Designing a minibinder for a STAS domain protein

The binder covers a largely nonpolar surface on its target, a STAS domain-containing protein from Verrucomicrobiota. A helical stretch of the target presents isoleucine, leucine and phenylalanine side chains around a glycine, and a neighboring loop and helix form a more polar edge.

Target sequence: MYSVEADKSKRLVVISAAGRVTKEEAKQAAQRVRDILKDFAPGFRVLADFRWLQSMDTAAARHLAEIMDALTEKKVESVIRVMPDPHKDIGLNILSQFHYGPEIQITTFDTLADALQSLVKEGGETSEGMATRDQ

Starting binder, a helical design of 78 residues: RRFRRLRHLSRRERRRFYRRLRRRYLRRGMPKAAKFVALVDKYENDILIEFLEKFIEFGDEFGDDDDFLEFFVEYFFN

The binder's second helix lies against target I94, Q97 and F98. Its fourth helix supplies most of the other contacts, reaching from that same stretch across to target M56, T58 and A61. All structures and binding outcomes here are computed, not measured. Each mutant is made from the best design so far and compared with it, and its edits are carried forward only if it ranks better.

What happens with D66E, which lengthens a fourth-helix aspartate that only grazes target R62?

Prediction: The mutant ranks about the same, and D66 stays. The glutamate rests against R62 and forms a salt bridge with it. Charge pairs at an interface's edge compete with water, which may be why this one brings no clear gain.

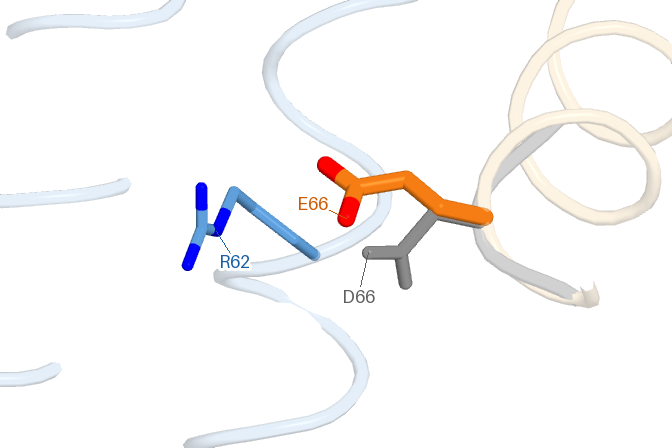
D66E beside target R62, with the old side chain in gray, the new one in orange and the target residue in blue. In every panel, a dashed line is a polar contact in that particular model; only those that persist from model to model count as bonds in the text.

What about F72Y and V73I in the fourth helix? Binder F72 lies on target G91, I94 and L95, while V73 meets target M56, T58 and A61.

Prediction: Predicted affinity decreases. Y72 hydrogen-bonds to the backbone of G91 and L95 but no longer packs against L95, and I73 keeps the valine's partners. Both edits add bulk where the fit may already be close, and burying a hydroxyl can cost more than its hydrogen bonds repay. Either edit could be responsible.

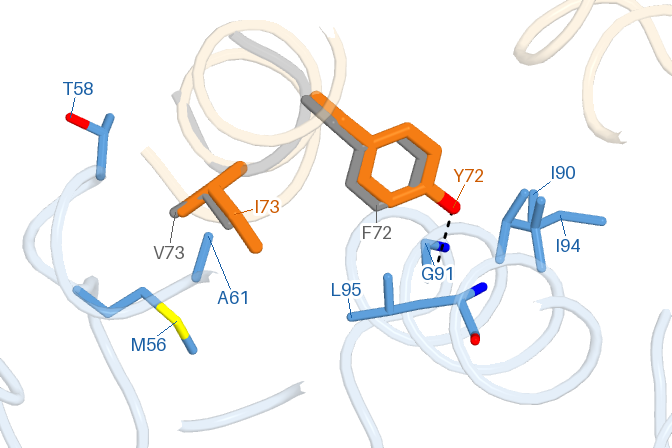
F72Y and V73I with target M56, T58, A61, G91, I94 and L95.

How does the binder fare with K35L, L39Q and E70S? In the second helix, K35 touches target Q97 and F98 and hydrogen-bonds to the Q97 backbone, and L39 touches target I94 and Q97. In the fourth, E70 rests on target T58.

Prediction: This mutant is predicted to bind more weakly. L35 keeps only F98, Q39 retains both neighbors, and S70 hardly reaches T58. The lost hydrogen bond, a polar amide beside I94 and the thinner contact with T58 could each contribute.

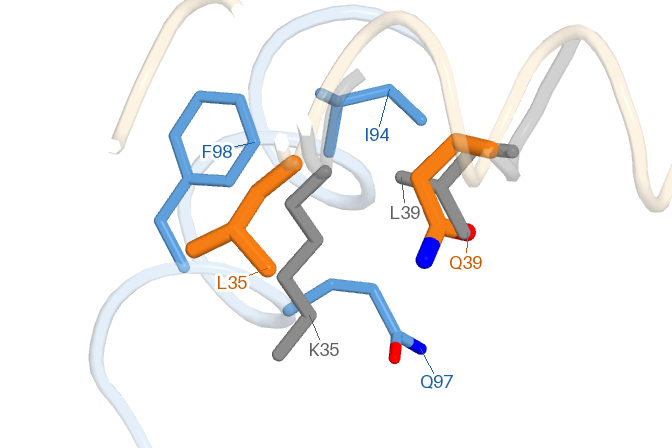
K35L and L39Q near target I94, Q97 and F98.

What does K32R do, at a second-helix lysine that leans on target F98?

Prediction: The mutant ranks better and becomes the best design so far. R32 still lies against F98, while binder L69 shifts from target F98 to A61. Arginine's flat, charged end may suit an aromatic ring better than lysine's amine does, although the contacts alone do not explain the gain.

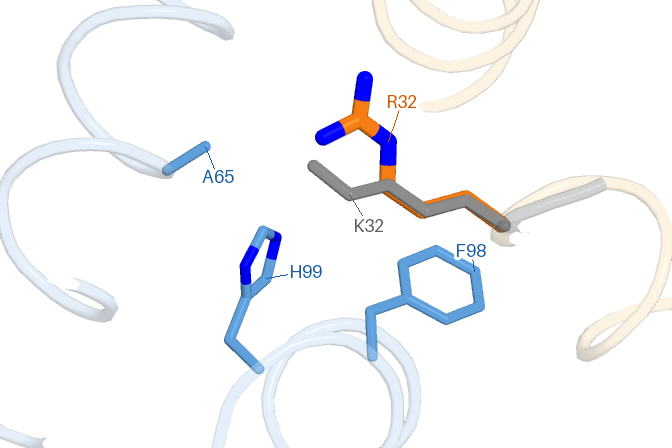
K32R with target A65, F98 and H99.

What follows from D65L and L69E in the fourth helix? Binder D65 has no lasting contact with the target, and L69 now touches target A61.

Prediction: Predicted affinity decreases sharply. L65 makes no lasting contact either, and E69 hydrogen-bonds to target H99. Binder R32 and F36 both lose target F98, although L39 picks it up, and binder F77 trades target G91 for L53. The rearrangement around F98 may be the cost, but it cannot be assigned to one edit.

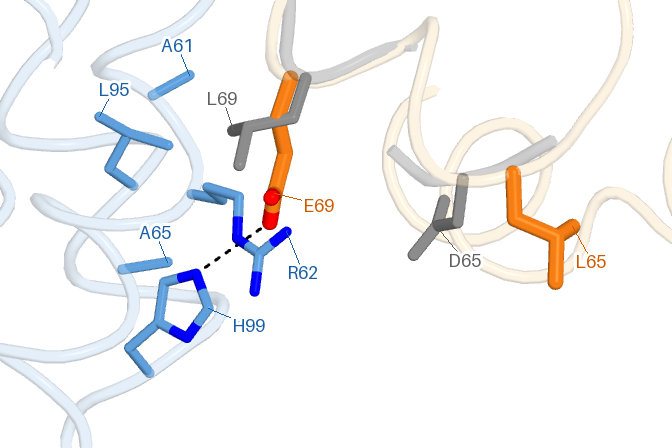
D65L and L69E with target A61, R62, A65, L95 and H99.

What if E70M, F72Y and E74M are combined? Both binder glutamates touch target T58, and in the best design so far E70 also forms a salt bridge with target R62. F72 covers target G91, I94, L95 and F98.

Prediction: The combination ranks far worse. Both methionines stay on T58, but the salt bridge is gone. Y72 hydrogen-bonds to the G91 backbone and loses F98. Tyrosine may again be a poor match for this nonpolar patch, though replacing two charges at the polar edge could matter as much.

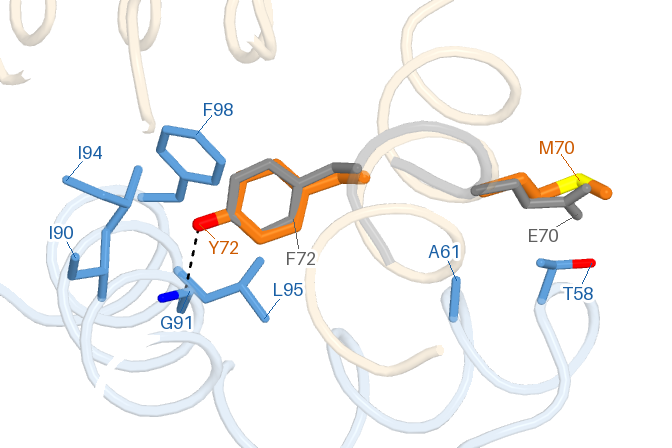
E70M and F72Y with target T58, G91, I94, L95 and F98.

How do K35V, F36L and N78T compare? Binder K35 currently touches target F98, and F36 spans target I94 and F98. N78, at the chain's end, touches target S55 and hydrogen-bonds to the M56 backbone.

Prediction: The mutant is predicted to bind more weakly. V35 contacts Q97 and F98, but L36 keeps only I94, and T78 merely brushes target S55, M56 and T58, without the hydrogen bond. Reduced cover of F98 and a looser chain end are both plausible causes.

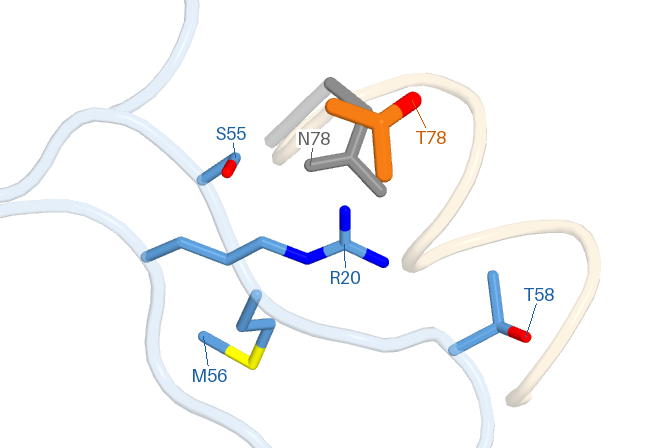
N78T beside target R20, S55, M56 and T58.

What comes of L39I, F55V and Y75F? Binder L39 sits against target I94 and Q97, and F55, in the third helix, has no stable target partner. Y75, in the fourth, rests on target H87 and hydrogen-bonds to it through its own backbone.

Prediction: Predicted affinity increases, and all three edits join R32 in the best design so far. I39 and F75 keep their predecessors' contacts, including the backbone hydrogen bond, which needs no hydroxyl. V55 stays out of the interface. Elsewhere, binder L69 gains target F98 and binder F76 gains target I94, so the helices may settle more snugly, though no single edit can take the credit.

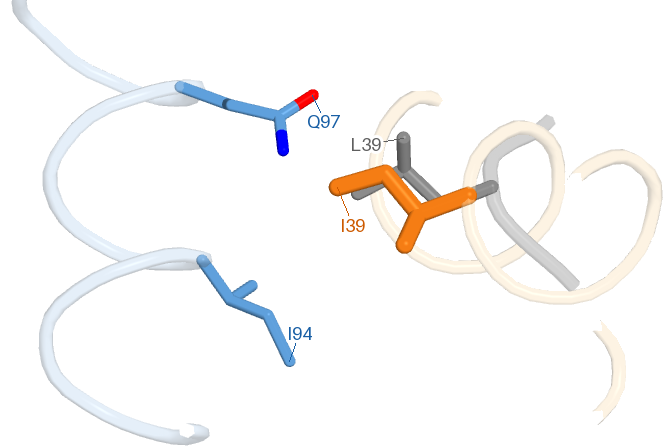
L39I with target I94 and Q97.

What happens when L69E is paired with F72V? Binder L69 touches target A61 and F98, and F72 lies across target G91, I94, L95 and F98.

Prediction: This mutant is predicted to bind more tightly, and both edits are kept. V72 touches just I94 and L95, while E69 lies along target L95, F98 and H99 and hydrogen-bonds to H99. Binder K35 regains its hydrogen bond to target Q97 and N78 gains one to target R20, although I39 loses I94. A smaller residue at binder position 72 may let its neighbors seat better. L69E also appeared in a far worse mutant, so its companion edits and surroundings seem to matter.

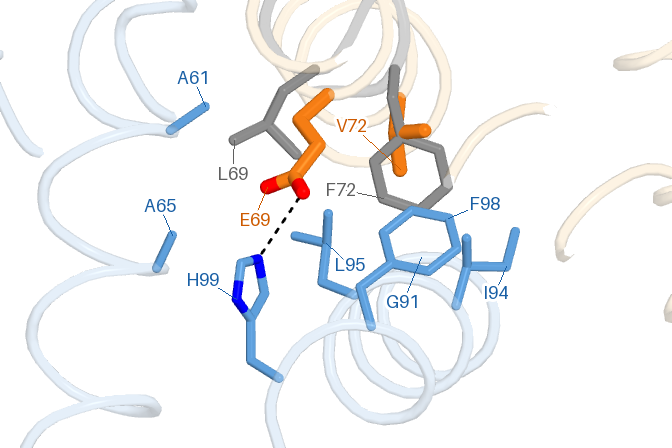
L69E and F72V with target A61, G91, I94, L95, F98 and H99.

What about three consecutive edits, F68Y, E69K and E70D? Binder F68 touches target F98, E69 meets target L95, F98 and H99, and E70 touches target T58.

Prediction: There is a large decrease in predicted affinity. K69 leaves the glutamate's partners for target A61 and R62. Y68 keeps F98 and hydrogen-bonds to H99, and D70 remains on T58. Placing a positive lysine beside positive R62 is a likely penalty, but the other edits may share the blame.

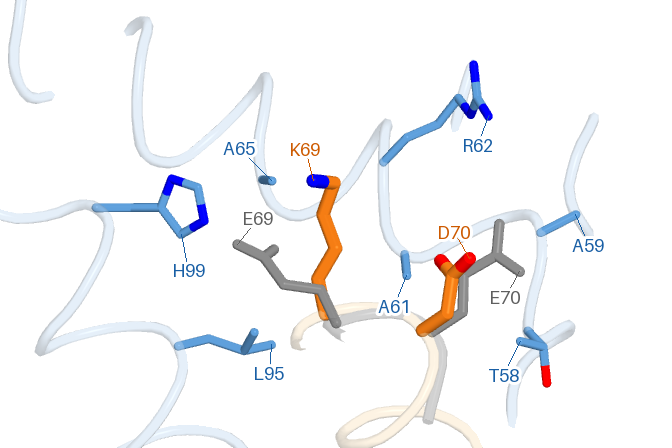
E69K and E70D with target T58, A61, R62, L95 and H99.

How do K35L and F36I affect the design? Binder K35 touches target Q97 and F98 and hydrogen-bonds to the Q97 backbone, while F36 bridges target I94 and F98.

Prediction: The pair ranks worse. L35 keeps both neighbors, but its side chain cannot make the hydrogen bond, and I36 reaches only F98. Like leucine earlier, isoleucine seems too small to span the phenylalanine's two partners, though both mutants also replace K35.

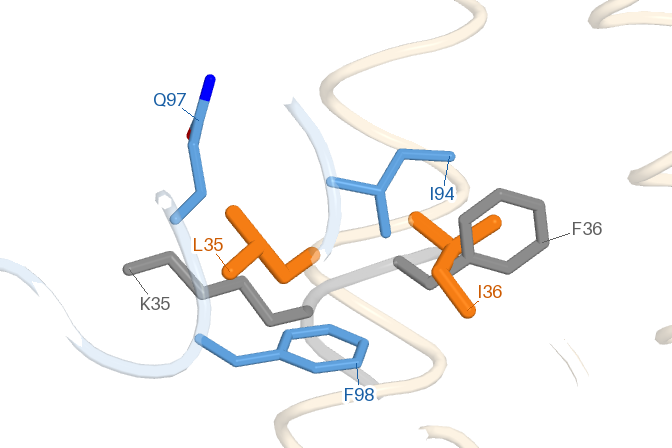
K35L and F36I against target I94, Q97 and F98.

What if R32L accompanies V72F, a return to the starting ring? Binder R32 rests on target F98, and V72 on target I94 and L95.

Prediction: The mutant is predicted to bind more weakly. L32 still touches F98 and F72 adds target G91. However, binder E69 no longer packs against target H99, F76 loses target I94, and N78 loses its hydrogen bond to target R20. The ring may displace its neighbors, and removing the arginine may carry its own cost.

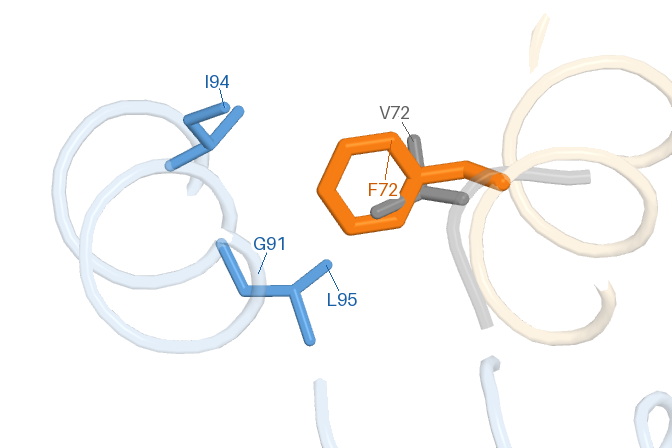
V72F with target G91, I94 and L95.

What does F36R do by itself, replacing the binder ring that lies on target I94 and F98?

Prediction: It ranks far worse. R36 keeps F98 but not I94. Binder I39, Y43 and F68 now touch I94, while binder I47 loses target I90 and F75 stops packing against target H87. This lone edit suggests that position 36 needs a large nonpolar group and that a charge there unsettles the wider interface.

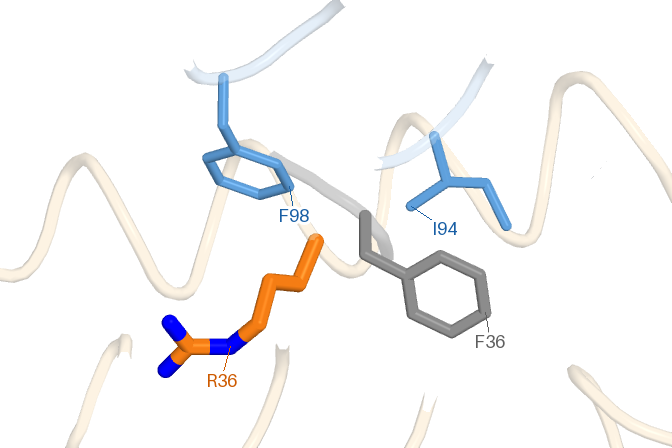
F36R beside target I94 and F98.

And V72Q, which puts an amide where the binder's valine meets target I94 and L95?

Prediction: Predicted affinity decreases. Q72 keeps both partners and hydrogen-bonds to the backbone of target G91, while binder N78 loses its bond to target R20. As with tyrosine, the new hydrogen bond apparently does not repay the cost of a larger, more polar side chain.

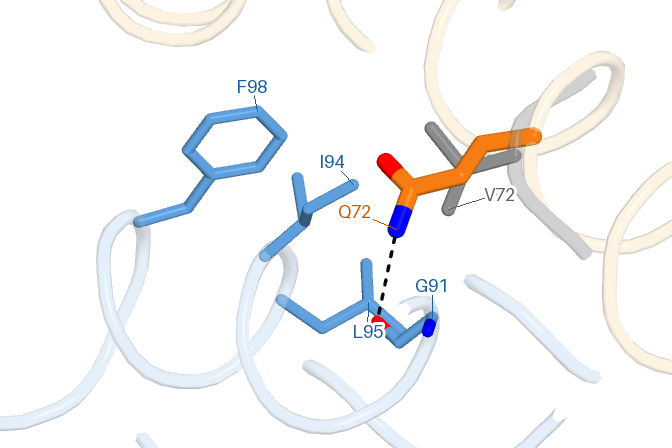
V72Q with target G91, I94, L95 and F98.

What happens with E69S, which shortens the glutamate that lies along target L95, F98 and H99 and hydrogen-bonds to H99?

Prediction: Predicted affinity is essentially unchanged, so E69 stays. Serine makes only glancing contact with target A61, L95 and F98, and binder L48 gains target I90. The H99 hydrogen bond therefore seems dispensable, which hints that F72V mattered more in the earlier paired gain.

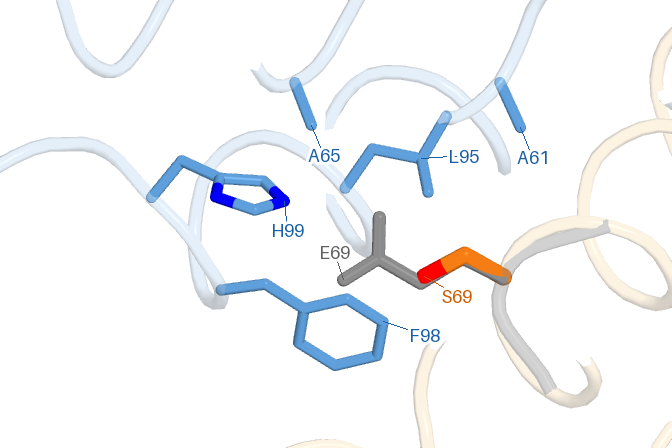
E69S with target A61, A65, L95, F98 and H99.

How does V72F fare alone, replacing the valine on target I94 and L95 while binder R32 stays in place?

Prediction: The mutant ranks worse. F72 adds target G91, and binder I39 and F77 gain target I94 and L95, respectively. Yet binder V73 loses target T58, F76 loses I94, and the hydrogen bond from N78 to target R20 disappears. This isolates a preference for valine in this setting, probably because the ring keeps the rest of the fourth helix from settling.

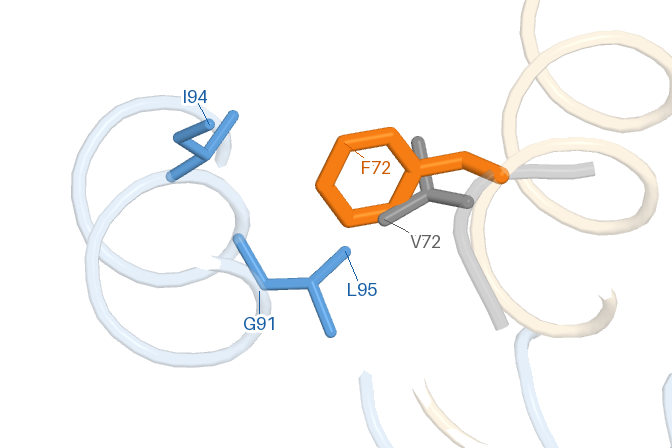
V72F next to target G91, I94 and L95.

The best design overall carries K32R, L39I, F55V, L69E, F72V and Y75F. It ranks far better than the starting design, and its interface is predicted with confidence.

Final sequence: RRFRRLRHLSRRERRRFYRRLRRRYLRRGMPRAAKFVAIVDKYENDILIEFLEKVIEFGDEFGDDDDFEEFVVEFFFN

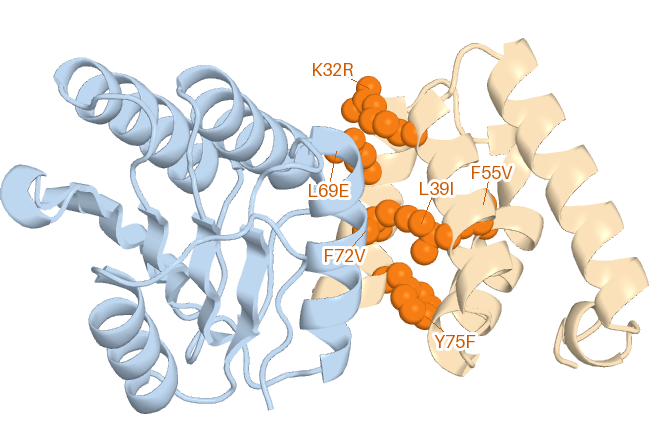
The final complex, with the target in pale blue, the binder in pale orange and the side chains that differ from the start as orange spheres.

What does this target want from a binder? The predictions favor close nonpolar cover of target I90, G91, I94, L95 and F98. On the binder's second helix, that means phenylalanine at 36 to span I94 and F98, and arginine in preference to lysine at 32, against F98. Lysine at 35, which can hydrogen-bond to the target Q97 backbone, also looks worth keeping, although it is never edited alone. Binder I39, V55 and F75 are supported only as a group.

On the fourth helix, the predictions favor a small nonpolar valine at 72. Beyond it, the rings of binder F75, F76 and F77 cover the target from H87 to I94, V73 meets target M56, T58 and A61, and N78 hydrogen-bonds to target R20 and M56. The case for F76 and F77 rests on their contacts alone. Binder position 69 accepts glutamate or serine.

The predictions argue against arginine at binder position 36 and larger or more polar residues at 72. Less certainly, they disfavor smaller side chains at 36 and a lysine at 69, near target R62. An added salt bridge or hydrogen bond is not enough reason for an edit: predicted affinity here appears to depend more on how well the whole surface fits.